# A helical minibinder against a formaldehyde-activating enzyme domain

The starting design is an 86-residue minibinder that lays its second and third helices against a formaldehyde-activating enzyme domain-containing protein from Pseudomonadota.

Target sequence: MQMYIGEGFAGNGVNAAHINIMIGPRDGVVGQAFAASLASPSQGHCPFIVVIKPNVAAKPMTLYVNKAEIRSELHGRATWGASQAAVAKAVAEALLANLFPPEAEDDWCIITANWVNIDCDDIDEVYRNNYRACTTALHAAMAKTPKRDQLTHALTQLSNPFFTPKA

Starting binder sequence: SSEEDRRLFERVIREFEEMIERASKMKFPPKEEGLAKLASEPMKPQLEAFKSLLENAKPSSYKFIADVARKILKSIERFFEEIRRR

Binder helix 2 runs from the target helix carrying Trp80, past target Phe48 and Ile49, to target Ala57 and Met61. Binder helix 3 begins at target Phe34 and Leu38, then follows the target loop from Pro41 to Pro47.

All structures and effects here come from computer predictions of the interface, not from measurements. Each variant mutates the best binder so far, called the reference, and its mutations carry forward only if it improves on that reference.

## The hydrophobic face of helices 2 and 3

Ile76Phe changes a helix 3 residue that only grazes target Cys46. The mutation is expected to help, and this variant becomes the reference. Phe76 packs against Cys46, while binder Leu35, Pro42 and Ala49 gain contacts with target Ile70, Trp80 and Asn55, respectively. The larger ring probably fills spare room and may help helix 2 settle.

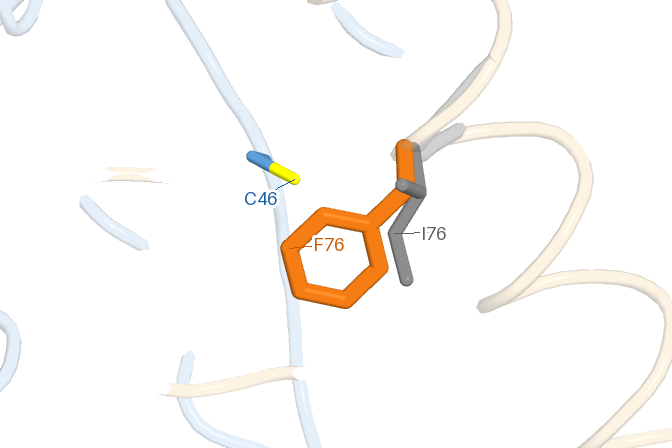
Ile76Phe beside target Cys46, with the old side chain in gray, the new one in orange and the target in blue. Each close-up shows one of several predicted models, with close polar atoms joined by dashes; the discussion ignores those that don't recur across predictions.

Leu38Val+Val68Thr alters both helices. Binder Leu38 lies against target Glu73, Gly76, Arg77 and Trp80, and binder Val68 against target Phe34 and Leu38. The pair is expected to help and joins Phe76 in the reference. Val38 keeps the same partners, whereas Thr68 keeps only Phe34. Binder Leu35 adds target Ser72, and binder Phe64 picks up target Met61 and Cys109, which it also touches in the starting design. A shorter residue at 38 may seat helix 2 better, but neither mutation is tested alone.

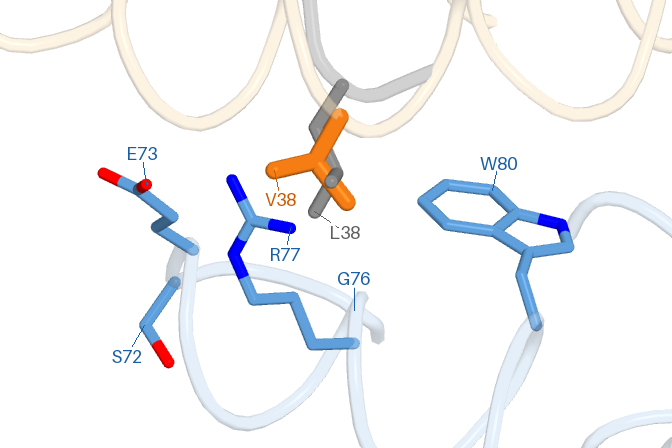
Leu38Val with target Ser72, Glu73, Gly76, Arg77 and Trp80.

Ala49Ile+Ser75Asn enlarges small residues that touch target Ala57 and Pro47, respectively. This variant is expected to hurt and is dropped. Ile49 spreads across target Val51, Asn55, Val56 and Ala57, while Asn75 meets target Pro41 and hydrogen-bonds to the backbone of target Leu38. However, binder Ser52 loses its hydrogen bond to the backbone of target Asn55, and binder Phe50 and Arg78 leave target Ile49 and Pro41. The added bulk may make new contacts at the expense of better ones.

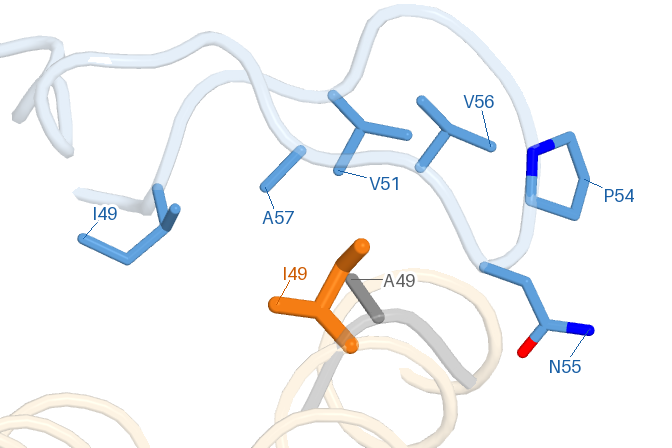
Ala49Ile with target Ile49, Val51 and Pro54 through Ala57.

Glu48Arg reverses the charge of a helix 2 residue resting on target Asn55. No real change is expected. Arg48 keeps that contact and adds target Pro54. Neither partner is charged, which may explain why either sign is tolerated.

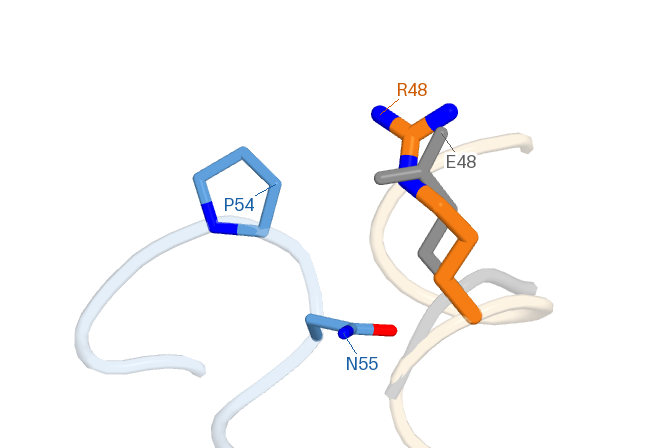
Glu48Arg beside target Pro54 and Asn55.

Phe50Trp expands the helix 2 ring that lies on target Ile49. The predicted effect is neutral. Trp50 still meets Ile49, while binder Ala49 loses target Ala57. With no new partner, the extra ring surface seems to go unused.

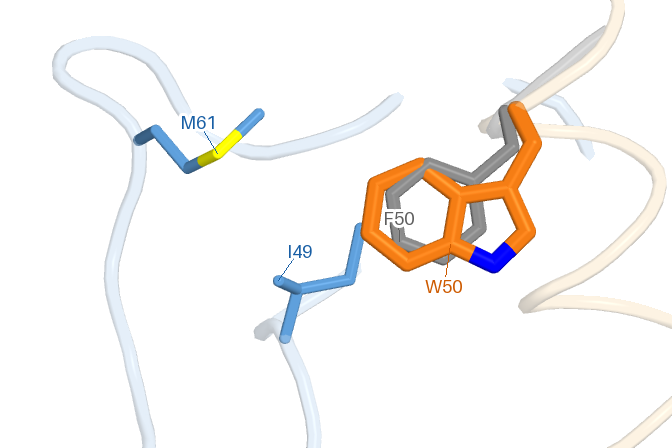
Phe50Trp with target Ile49 and Met61.

Phe79Tyr adds a hydroxyl to the helix 3 ring nestled among target Gly44, Cys46, Ile70 and Trp80. It is expected neither to help nor to hurt. Tyr79 preserves this packing and hydrogen-bonds to the Ile70 backbone, but binder Leu35 loses Ile70. That loss, or the cost of taking the hydroxyl out of water, may cancel the gain.

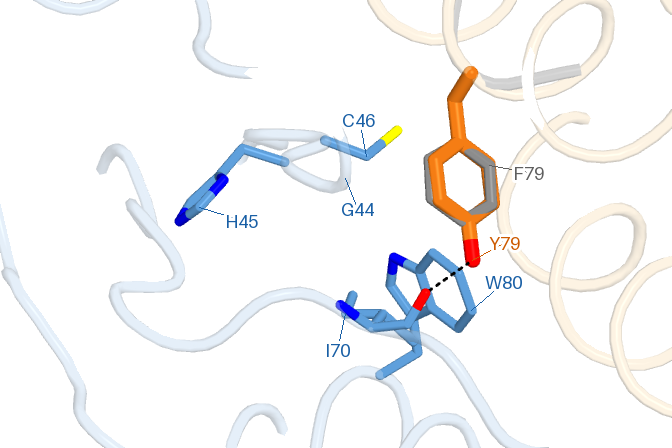
Phe79Tyr among target Gly44, His45, Cys46, Ile70 and Trp80.

## The start of helix 3 and the target's Pro41–Ala57 stretch

Ser61Tyr replaces a residue early in helix 3 that scarcely reaches target Arg26 and Asp106. The variant is predicted to match the reference. Tyr61 packs against target Arg26 and Asp107 and hydrogen-bonds to the latter. Water probably competes well for these charged groups, limiting the benefit.

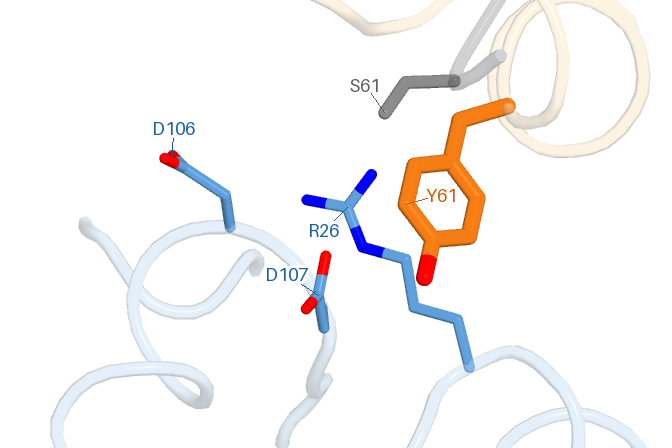
Ser61Tyr near target Arg26, Asp106 and Asp107.

Pro42Asn+Pro45Thr replaces two helix 2 prolines, the first on target Trp80 and the second just brushing target Val51 and Pro54. Little difference is expected. Asn42 stays on Trp80 and Thr45 rests against Val51, while binder Leu35 gains Trp80 and binder Ala49 loses target Ala57. The rigid proline rings appear unnecessary for this fit.

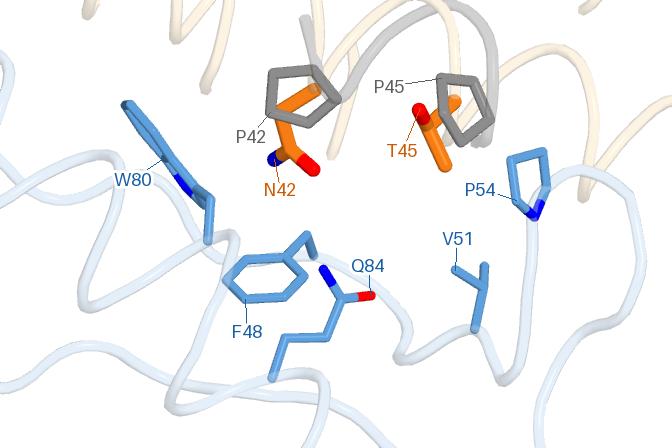
Pro42Asn+Pro45Thr with target Phe48, Val51, Pro54, Trp80 and Gln84.

Glu32Gln+Ala49Glu moves a negative charge along helix 2. Binder Glu32 has only marginal contact with target Arg71, and Ala49 sits on target Ala57. The combination is expected to hurt. Gln32 has no steady partner, and Glu49 touches target Ile49 and Ala57. Target Asn55 loses both its packing with binder Glu48 and its hydrogen bond with binder Ser52, and binder Phe64 loses target Met61. A long, charged residue may fit poorly in this largely nonpolar spot, though Glu32Gln could also contribute.

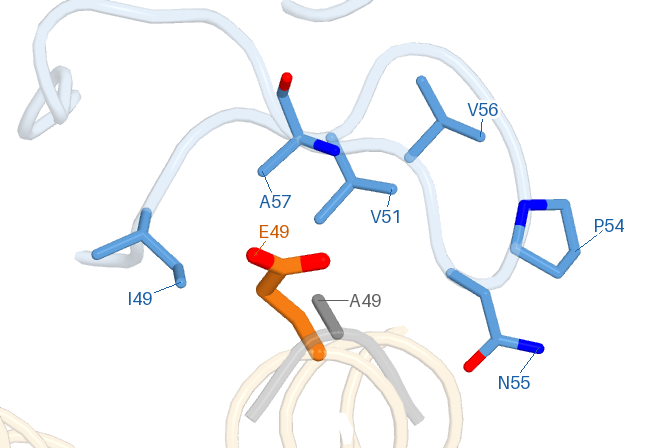
Ala49Glu with target Ile49, Val51 and Pro54 through Ala57.

Phe64Thr puts a small polar residue in place of the helix 3 ring contacting target Arg26, Phe34, Met61 and Cys109. This mutation is expected to hurt. Thr64 makes no consistent contact with the target, probably because it is too short to cover this mostly hydrophobic patch.

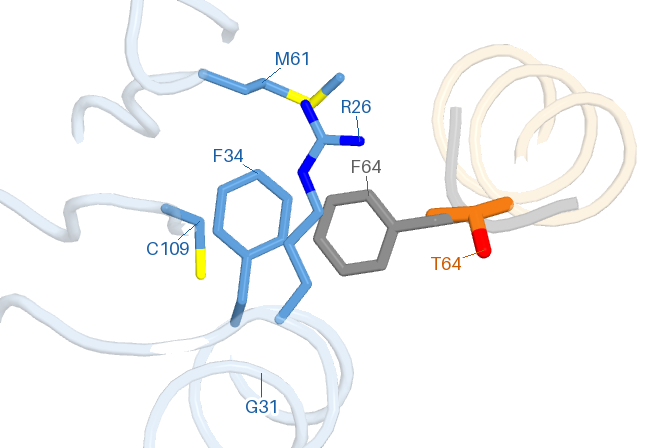
Phe64Thr with target Arg26, Gly31, Phe34, Met61 and Cys109.

Phe50Tyr+Ser75Phe changes the residues on target Ile49 and Pro47, respectively. Predicted binding stays about level. Tyr50 retains Ile49, and Phe75 reaches target Leu38, Ser40, Pro41, Cys46 and Pro47. Binder Lys58 and Phe64 gain target Asp106 and Gly31, while binder Leu35 loses target Ile70. The contacts do not readily explain why the broader packing brings no benefit.

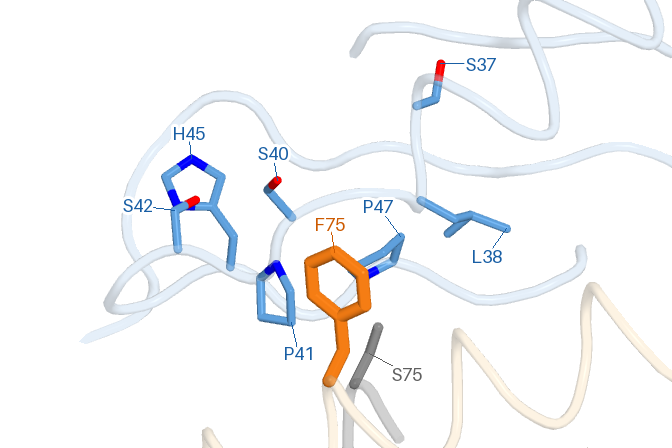
Ser75Phe near target Ser37, Leu38, Ser40, Pro41, Ser42, His45 and Pro47.

Gln46Ser+Ala49Val alters adjacent turns of helix 2. Gln46 packs against target Phe48 and Ile49 and hydrogen-bonds to the Ile49 backbone, while binder Ala49 touches target Ala57. The pair is expected to hurt greatly. Ser46 only skims target Ile49 and Val51, without the hydrogen bond. Val49 contacts target Val51 and Asn55 through Ala57, and binder Thr68 gains target Ile49, but binder Ser52 again loses its bond to Asn55. Losing both attachments to the target backbone could explain the large effect, although each mutation's share is unknown.

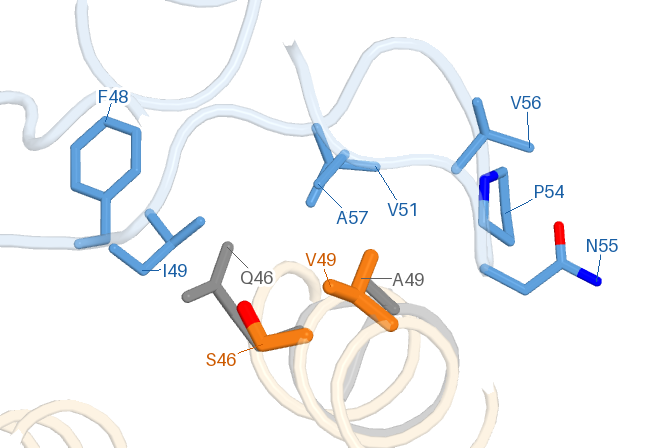
Gln46Ser+Ala49Val with target Phe48, Ile49, Val51 and Pro54 through Ala57.

Ser61His places an imidazole where serine lightly touches target Arg26 and Asp106. It is expected to make little difference. His61 packs against Asp106 and hydrogen-bonds to its backbone and to target Asp107. As with tyrosine, these bonds may merely replace bonds to water.

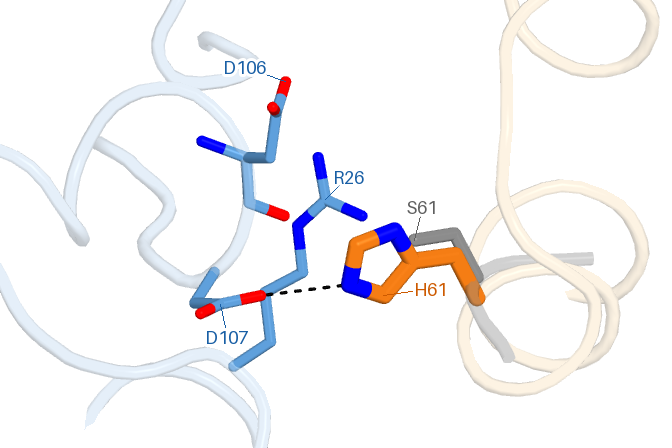
Ser61His beside target Arg26, Asp106 and Asp107.

Ser61Asp brings a negative charge to the same loose contact with target Arg26 and Asp106. The prediction is essentially unchanged. Asp61 forms a salt bridge with Arg26 but lies near target Asp107, and binder Arg78 loses target Pro41. Attraction and repulsion may balance on this patch of mixed charge.

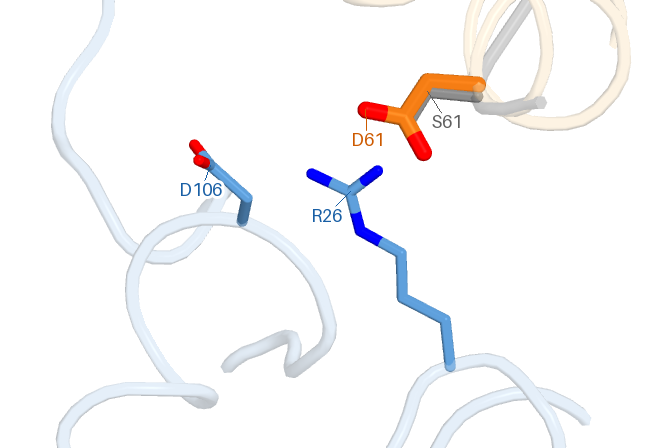
Ser61Asp beside target Arg26 and Asp106.

## Around target Gln43, Glu69 and Trp80

Phe79Tyr+Glu82Asp sits late in helix 3. Phe79 contacts target Gly44, Cys46, Ile70 and Trp80, while Glu82 touches target Gln43 and hydrogen-bonds to the Gly44 backbone. Together they are expected to be neutral. Tyr79 keeps the packing and again bonds to the Ile70 backbone as binder Leu35 loses that residue. The shorter Asp82 retains Gln43 but not the hydrogen bond. Since Phe79Tyr alone is also neutral, the bond to Gly44 seems dispensable.

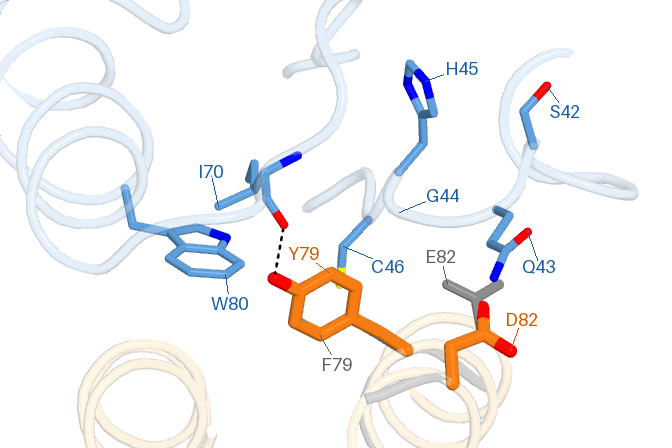
Phe79Tyr+Glu82Asp with target Ser42 through Cys46, Ile70 and Trp80.

Arg86Ser replaces the binder's C-terminal residue, which forms a salt bridge with target Glu69. Neither help nor harm is expected. Ser86 has no stable target contact, suggesting that the bridge adds little, perhaps because the chain end is mobile and solvated.

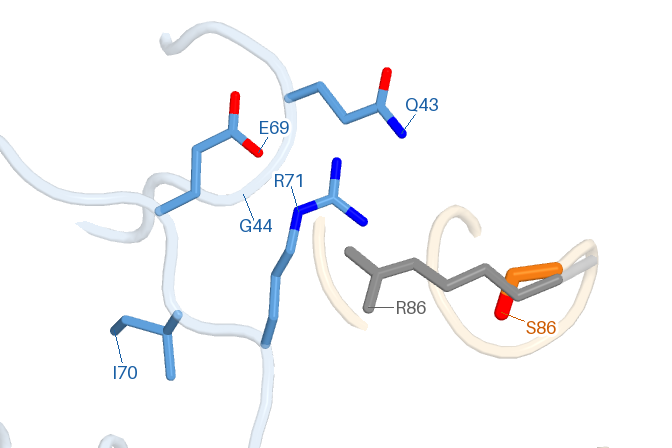
Arg86Ser near target Gln43, Gly44, Glu69, Ile70 and Arg71.

Ser75Gly removes the helix 3 side chain resting on target Pro47. The variant is predicted to do about as well as the reference. Gly75 only brushes target Cys46, and binder Ala49 loses target Ala57. The serine's contact probably contributes little.

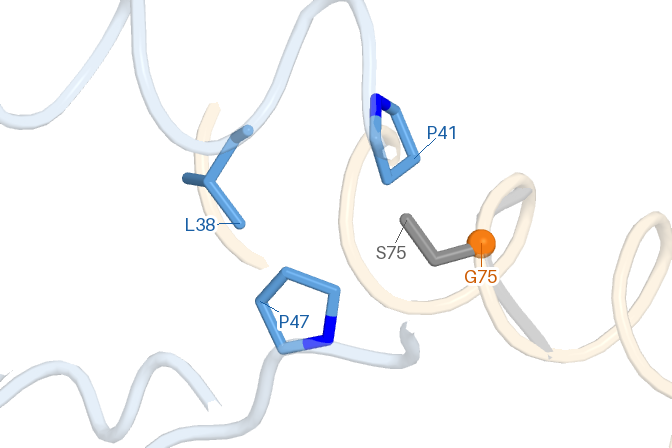
Ser75Gly with target Leu38, Pro41 and Pro47.

Ala39Leu+Arg86Lys changes a helix 2 residue on target Trp80 and the terminal partner of target Glu69. No net effect is expected. Leu39 touches target Cys46 as well as Trp80, while Lys86 gives up the salt bridge and grazes target Gln43. Binder Glu41 gains a salt bridge with target Arg77, binder Phe79 adds target His45, and binder Pro42 shifts from Trp80 to target Phe48. Binder Ala49 and Ser75 lose target Ala57 and Pro47, so gains and losses may offset each other.

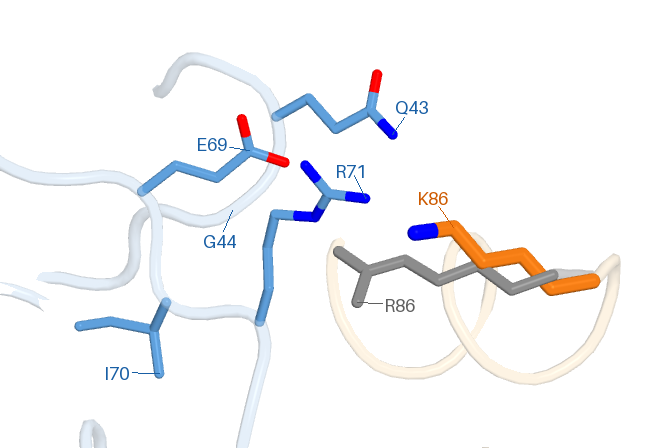
Arg86Lys near target Gln43, Gly44, Glu69, Ile70 and Arg71.

## The whole interface

The best design is Leu38Val+Val68Thr+Ile76Phe. Together, these mutations are expected to help greatly relative to the start, and the interface is predicted with confidence.

Final binder sequence: SSEEDRRLFERVIREFEEMIERASKMKFPPKEEGLAKVASEPMKPQLEAFKSLLENAKPSSYKFIADTARKILKSFERFFEEIRRR

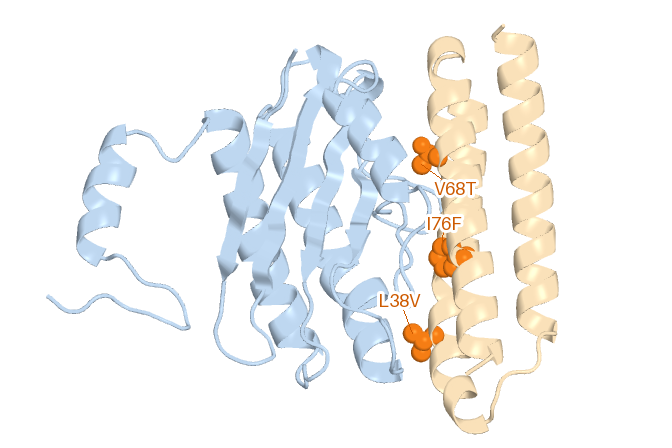
The final complex, with the target in pale blue, the binder in pale orange and side chains that differ from the start as orange spheres.

The predictions favor an aromatic face on binder helix 3. The clearest cases are Phe64, on the patch around target Phe34 and Met61, and Phe76, against target Cys46. Binder position 79 accepts phenylalanine or tyrosine beside target Trp80. The compact binder residues Val38 and Thr68 are favored as a pair.

On helix 2, the predictions favor keeping Gln46 and Ser52 hydrogen-bonded to the backbone of target Ile49 and Asn55, with a small alanine at binder position 49 between them. Every variant that enlarges this alanine loses the Ser52 bond and is expected to hurt, although each carries a second mutation.

The changes to avoid, by these predictions, are a small polar residue at binder position 64 and extra bulk at 49, especially alongside a shortened residue 46. Charge reversal at binder position 48, a larger ring at 50 and new polar contacts at 61 bring no expected gain. This target appears to favor filled hydrophobic patches and a close fit along its loop backbone over added contacts at the charged edges.